# Designing a nanobody against a DUF4286 family protein

Target, a DUF4286 family protein from an Alphaproteobacteria bacterium: MYVKVVQFTSTSKMQKDMLGAYLQNIWFPQLIELGALSCRYVSLDGTKSMMINMFPDEAIGDSVKVGREEQRNELVQQHKFTVFKGYSEYFLEK

Starting nanobody, numbered sequentially along the chain: QVQLQESGGGLVQAGGSLRLSCAGSGRMDDITGDAWFRQAPGKEREFVSSIFIKFGLQVYRDSVKGRFTIARDNAANAVYLQMNSLKPEDTAVYYCAASDNRTNSDYWGQGTQVTVSS

Predicted complex (target, then binder):
Amino acid sequence: MYVKVVQFTSTSKMQKDMLGAYLQNIWFPQLIELGALSCRYVSLDGTKSMMINMFPDEAIGDSVKVGREEQRNELVQQHKFTVFKGYSEYFLEK
Amino acid sequence: QVQLQESGGGLVQAGGSLRLSCAGSGRMDDITGDAWFRQAPGKEREFVSSIFIKFGLQVYRDSVKGRFTIARDNAANAVYLQMNSLKPEDTAVYYCAASDNRTNSDYWGQGTQVTVSS
Repeated sequence: MYVKVVQFTSTSKMQKDMLGAYLQNIWFPQLIELGALSCRYVSLDGTKSMMINMFPDEAIGDSVKVGREEQRNELVQQHKFTVFKGYSEYFLEK
Repeated sequence: QVQLQESGGGLVQAGGSLRLSCAGSGRMDDITGDAWFRQAPGKEREFVSSIFIKFGLQVYRDSVKGRFTIARDNAANAVYLQMNSLKPEDTAVYYCAASDNRTNSDYWGQGTQVTVSS
């Protein structure tokens, strides 16, 4: 499985809450429809958060786009983010 | 300074409608988006809907999608929340909020009570 982790730092607490709602209600459902296996949101301290998304492979993980580019760009201007990605090598599940 | 004032709350029967208004005043040039939040007694404040100013991205919490509509009148510095098909679980104090990207400041209104009777 291919994993993408995005860490966010929002410009304010309200912007963090708006980002979380956008991810939960728009981004994640559409990402699942486009081929993601799972989506998770983690609220961290202060204005920090992250999402953890899993895909069948890199081709799907790097090609999926949600919504229009200009709308995504407007949203992301309120948040700094760093992307980490790679294949999961070792894991256990219950 | 940005000041926000909600209006349009009240008591309504389940299945009814209300339209909330949020009037903004002061220095609005740097506001990037507006949002509605709500808080029921004993619960945490929760996101309801938002609208971003430049390209009009609208976001709704899942439980209100299809029933609530957010709109912004940029000339009037006002944001509206049209609430249709209201349910008792929509009962809360509704707050409008705005975010200023120049100062990284959040602005909140005083709130307006919405009560939906069964």

All structures and binding outcomes here were computed rather than measured.

## Trial 1: F55S

Binder Phe55, in CDR2, lay against target Glu70 and Glu74, its backbone hydrogen-bonded to the latter. Against the starting design, F55S had the predicted advantage and became the baseline. Ser55 kept that bond and added a side-chain hydrogen bond to Glu74. A small hydroxyl group probably suited this acidic patch better than a phenyl ring.

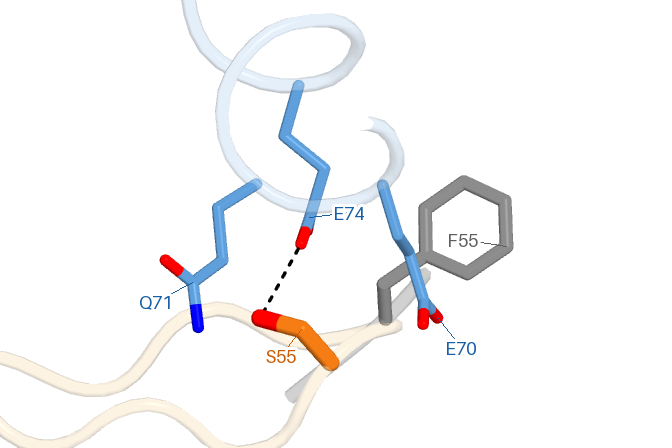
F55S with target Glu70, Gln71 and Glu74 (old side chain gray, new orange, target blue). These views use one predicted model apiece and draw its polar contacts as dashes; the text goes by what most predictions agree on, which may be fewer bonds.

## Trial 2: T32D

Binder Thr32, in CDR1, grazed target Gln15, Gln77 and Gln78. The modeled interface with T32D was worse than the baseline's. Asp32 hydrogen-bonded to Gln78, but perhaps this did not repay the cost of stripping water from a carboxylate.

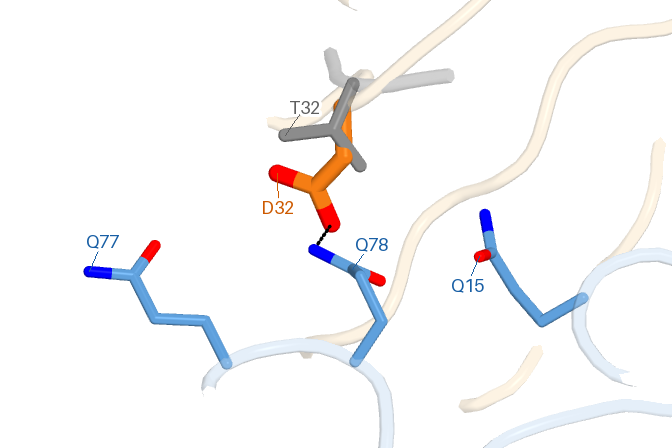
T32D with target Gln15, Gln77 and Gln78.

## Trial 3: S50I

Binder Ser50, in CDR2, lightly touched target Met18. The S50I replacement was predicted to reduce affinity. Ile50 packed against Met18, but binder Ala35 and Phe47 lost their contacts with it, suggesting that the added bulk disturbed the fit around the methionine.

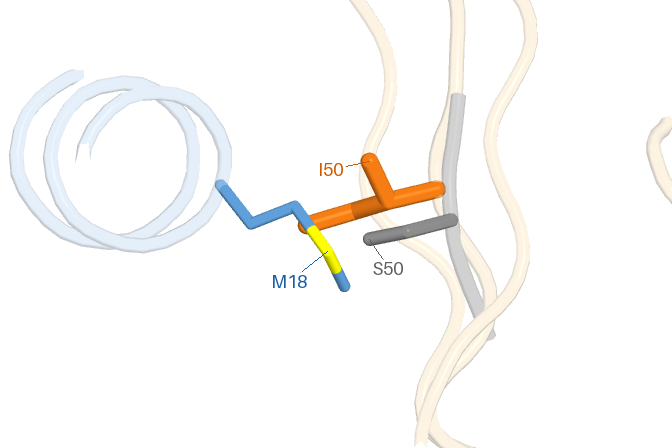
S50I with target Met18.

## Trial 4: G33V and F52W

Binder Gly33, in CDR1, had no stable contact, while Phe52, in CDR2, rested on target Tyr22, Glu74 and Leu75. The pair tied with the baseline in prediction and was not kept.

Val33 reached target Met18 and Trp52 left Tyr22. Binder Ala35 lost Met18, and binder Ile53 and Lys54 lost their backbone hydrogen bonds to Glu74. Gains and losses may have canceled.

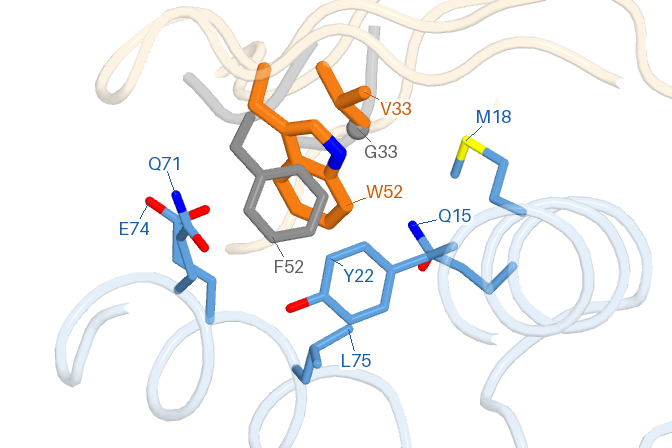
G33V and F52W with target residues including Met18, Tyr22, Glu74 and Leu75.

## Trial 5: S50V

Binder Ser50 still just reached target Met18. The computed interface with S50V was poorer than the baseline's. Like isoleucine, valine gained Met18 at the expense of binder Ala35 and Phe47, so even a small branched side chain seemed to crowd this site.

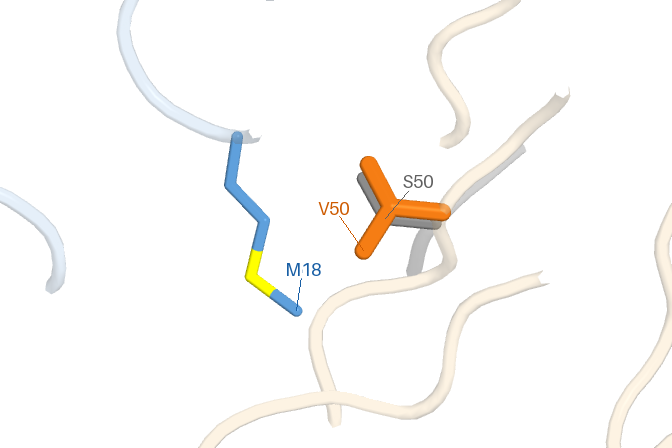
S50V with target Met18.

## Trial 6: N101H

Binder Asn101, in CDR3, brushed target Gln77 and Gln78. N101H was neutral for predicted affinity and was not adopted. His101 made no lasting contact, but there had apparently been little to lose.

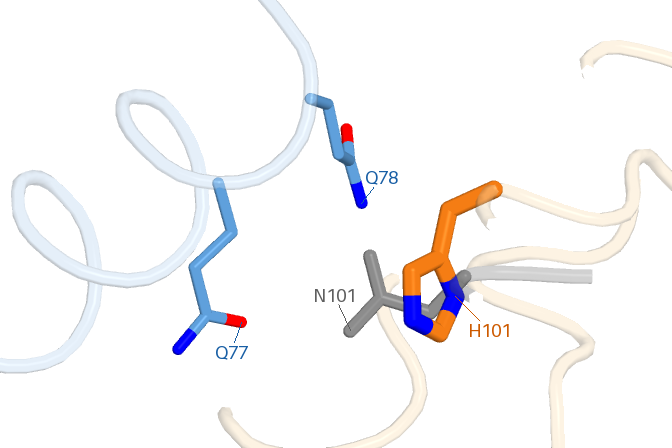
N101H with target Gln77 and Gln78.

## Trial 7: G33P

Binder Gly33 had no consistent partner on the target. Against the baseline, prediction favored G33P, which was carried forward. Pro33 also lacked a partner, although binder Ser55 gained a hydrogen bond to target Gln71. Direct contacts did not explain the gain; proline may have steadied CDR1 by restricting its backbone.

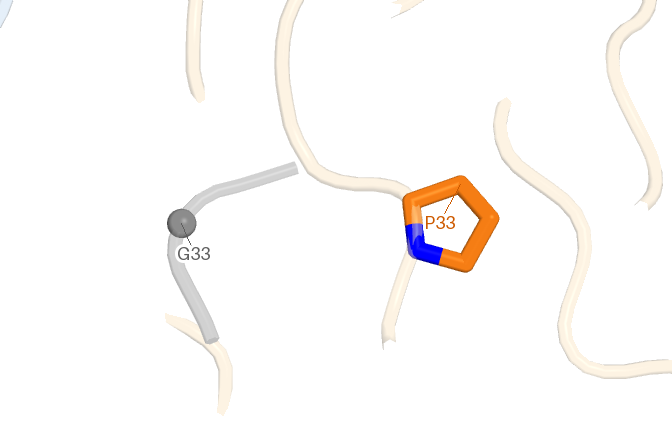
G33P, with the old binder laid onto the new pose.

## Trial 8: N104E

Binder Asn104, in CDR3, sat against target Thr11. The predicted interface with N104E fell short of the baseline's. Glu104 kept the same contact, leaving the loss unexplained, though the added charge may have been unfavorable.

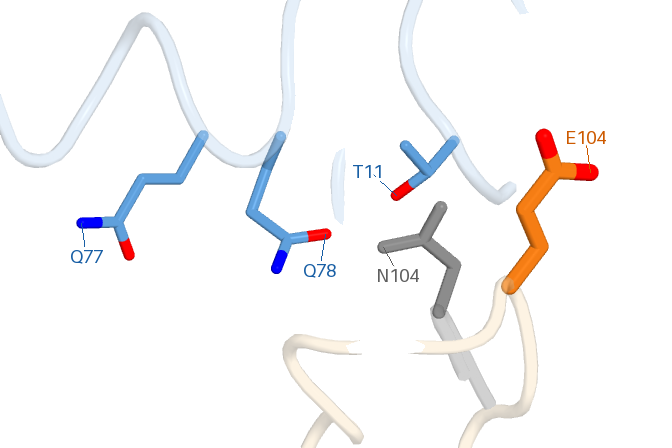
N104E with target Thr11, Gln77 and Gln78.

## Trial 9: A98Y

Binder Ala98, in CDR3, made glancing contact with target Met14. A98Y lowered the expected affinity. Tyr98 engaged Met14 no better. Despite gains elsewhere, binder Ile53, Ser55 and Asn101 lost hydrogen bonds to target Glu74, Gln71 and Gln78, respectively, suggesting that the large ring shifted the pose.

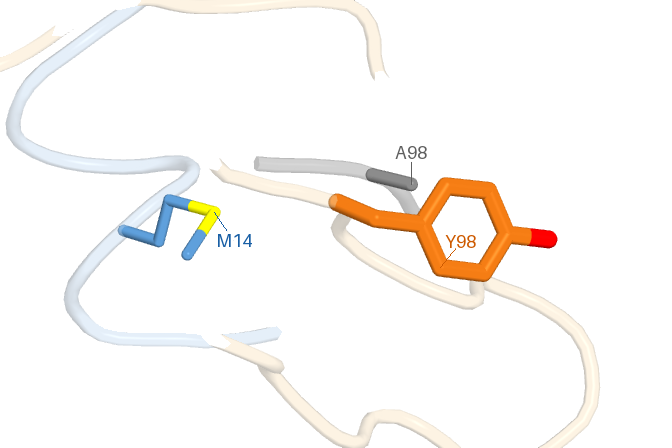
A98Y with target Met14.

## Trial 10: F52H

Binder Phe52 packed against target Tyr22, Glu74 and Leu75. Compared with F52H, the baseline held a large predicted advantage. His52 hydrogen-bonded to Glu74 but gave up Tyr22 and Leu75, and binder Ile53 and Lys54 lost their backbone bonds to Glu74. The smaller, polar ring probably could not supply the hydrophobic packing that seated CDR2.

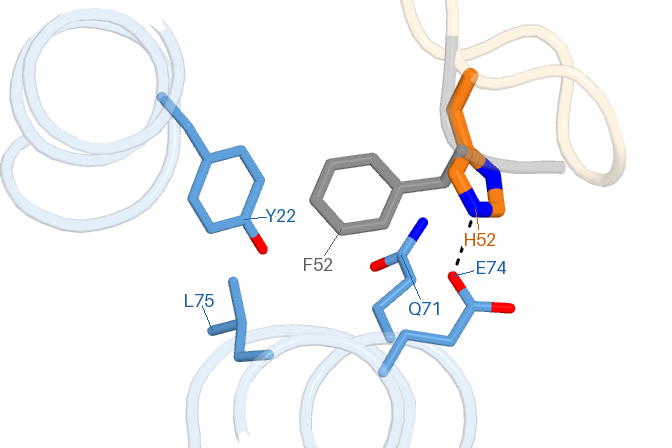
F52H with target Tyr22, Gln71, Glu74 and Leu75.

## Trial 11: D34Y and F52Y

Binder Asp34, in CDR1, skimmed target Met18, while binder Phe52 lay on target Tyr22, Glu74 and Leu75. The modeled interface with both replacements was better than the baseline's, and both were kept.

Tyr34 had no stable contact, and Tyr52 retained Glu74 and Leu75. Binder Thr32 gained a hydrogen bond to Glu74, binder Pro33 reached Met18, and binder Ser55 exchanged its bond to target Gln71 for a backbone bond to target Arg68. The benefit may have come from resettled loops, and neither replacement could be credited alone.

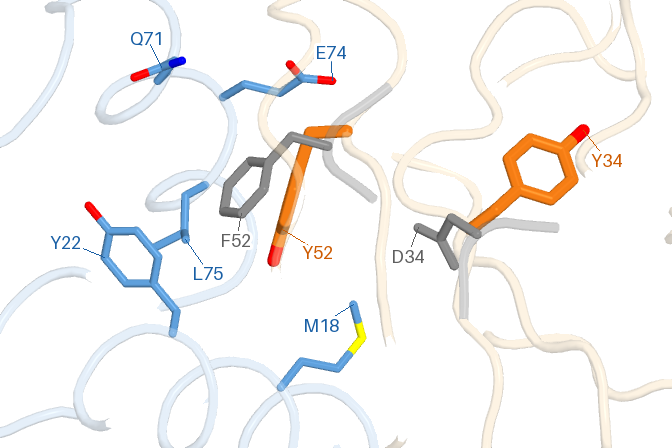
D34Y and F52Y with target residues including Met18, Glu74 and Leu75.

## Trial 12: K54L and A97F

Binder Lys54 held target Glu74 through packing and a backbone bond, while binder Ala97, in CDR3, grazed target Met14. Together the replacements reduced predicted affinity.

Leu54 preserved both contacts and Phe97 reached target Met18. However, binder Ala35 lost Met18, binder Phe37 lost target Asp17, and binder Ser55 lost its bond to target Arg68. Crowding near Met18 was plausible, but neither replacement was tested alone.

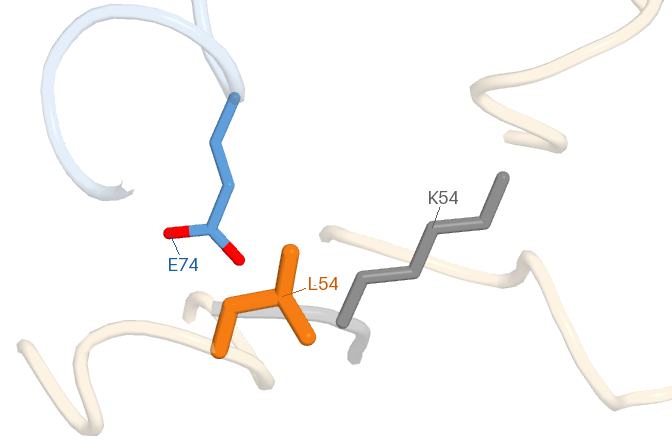
K54L with target Glu74.

## Trial 13: Y52F and S55H

Binder Tyr52 rested on target Glu74 and Leu75, while binder Ser55 hydrogen-bonded to target Arg68 and Glu74 and touched Glu70 and Gln71. Prediction favored the baseline over this pair by a wide margin. Phe52 kept the same packing, but His55 made none of serine's hydrogen bonds, and binder Ile53 and Lys54 lost theirs to Glu74. This pointed to position 55 without isolating it.

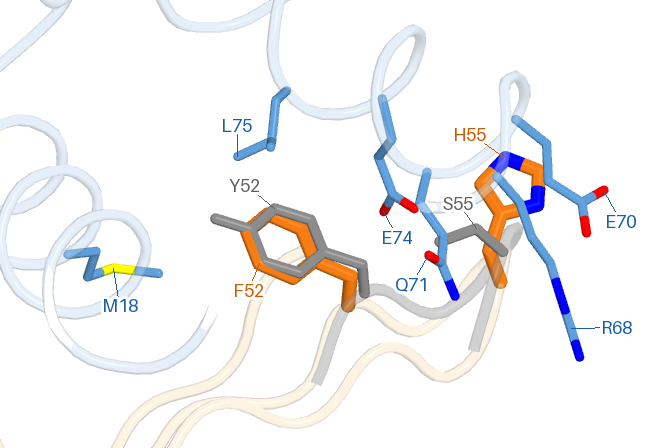
Y52F and S55H with target residues including Arg68, Glu70, Glu74 and Leu75.

## Trial 14: S55N

Binder Ser55 bonded to target Arg68 through its backbone and to target Glu74 through both backbone and hydroxyl. The computed interface with S55N was far worse than the baseline's. Asn55 still hydrogen-bonded to Glu74, but the backbone bonds from binder positions 53 to 55 vanished. Polarity alone seemed insufficient, and serine's small size probably let the loop approach closely.

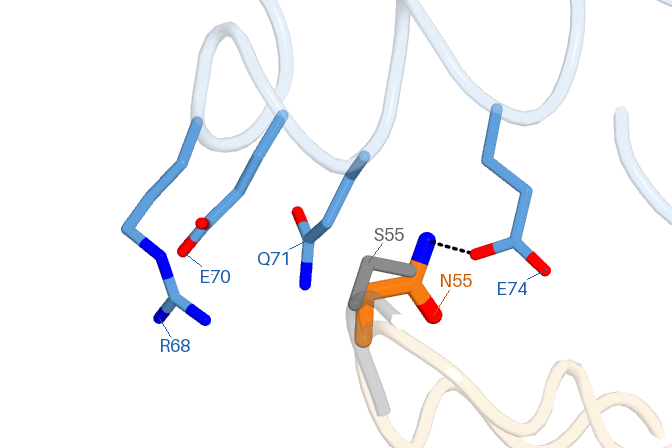
S55N with target Arg68, Glu70, Gln71 and Glu74.

## Trial 15: I53L

Binder Ile53 met target Glu74 through a backbone hydrogen bond. I53L left predicted affinity about unchanged and was not kept. Leu53 only grazed Glu74, but binder Ser55 gained packing there, perhaps compensating.

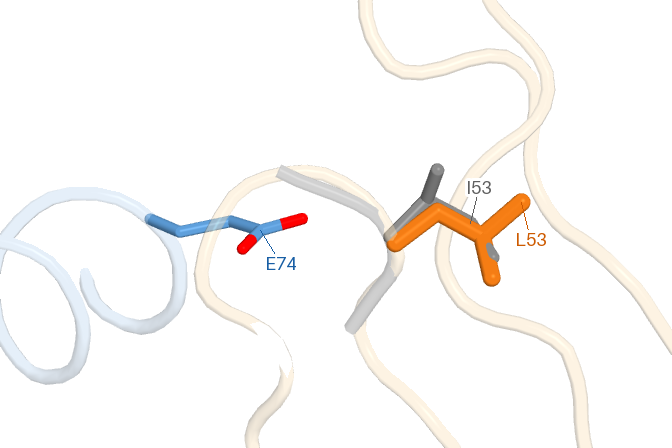
I53L with target Glu74.

## Trial 16: K54R and Q58K

In the binder's CDR2, Lys54 engaged target Glu74 and Gln58 brushed target Ile26. The predicted result was a tie, so the baseline stood. Arg54 and Lys58 reproduced the old contacts, which probably explained the similarity.

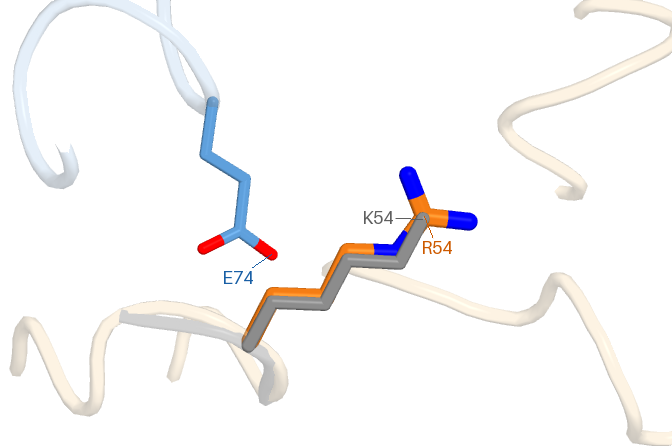
K54R with target Glu74.

## What the predictions favor

The best design carried G33P, D34Y, F52Y and F55S. It had a confidently modeled interface and was predicted to bind far better than the starting nanobody.

Final sequence: QVQLQESGGGLVQAGGSLRLSCAGSGRMDDITPYAWFRQAPGKEREFVSSIYIKSGLQVYRDSVKGRFTIARDNAANAVYLQMNSLKPEDTAVYYCAASDNRTNSDYWGQGTQVTVSS

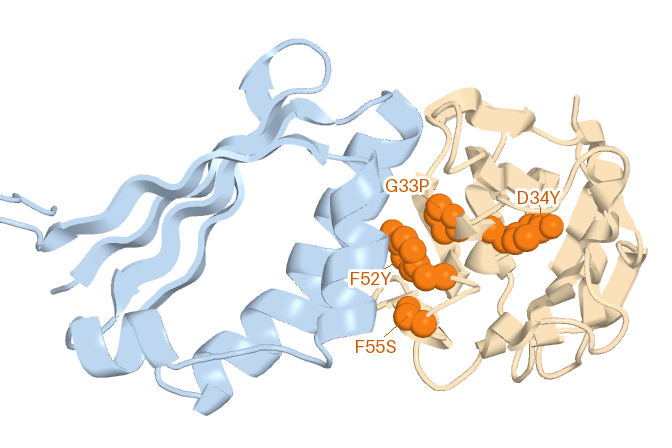
The final complex, with the target pale blue, the binder pale orange and altered side chains as orange spheres.

The predictions favored a CDR2 that surrounded target Glu74 with backbone hydrogen bonds from binder positions 53 to 55. All three large setbacks lost the bonds from 53 and 54, although the G33V and F52W pair tolerated that loss. Binder position 55 did best with a small, polar serine, and position 52 with a large aromatic ring against target Leu75. In CDR1, proline was preferred at 33, while Tyr34 was only tested alongside Tyr52.

Target Met18 formed a second, hydrophobic anchor, surrounded by binder Pro33, Ala35, Phe37 and Phe47, with a small serine favored at nearby position 50. On the binder, the predictions argued against branched side chains at 50, histidine at 52, larger residues at 55, a bulky ring at 98, and acidic residues at 32 or 104.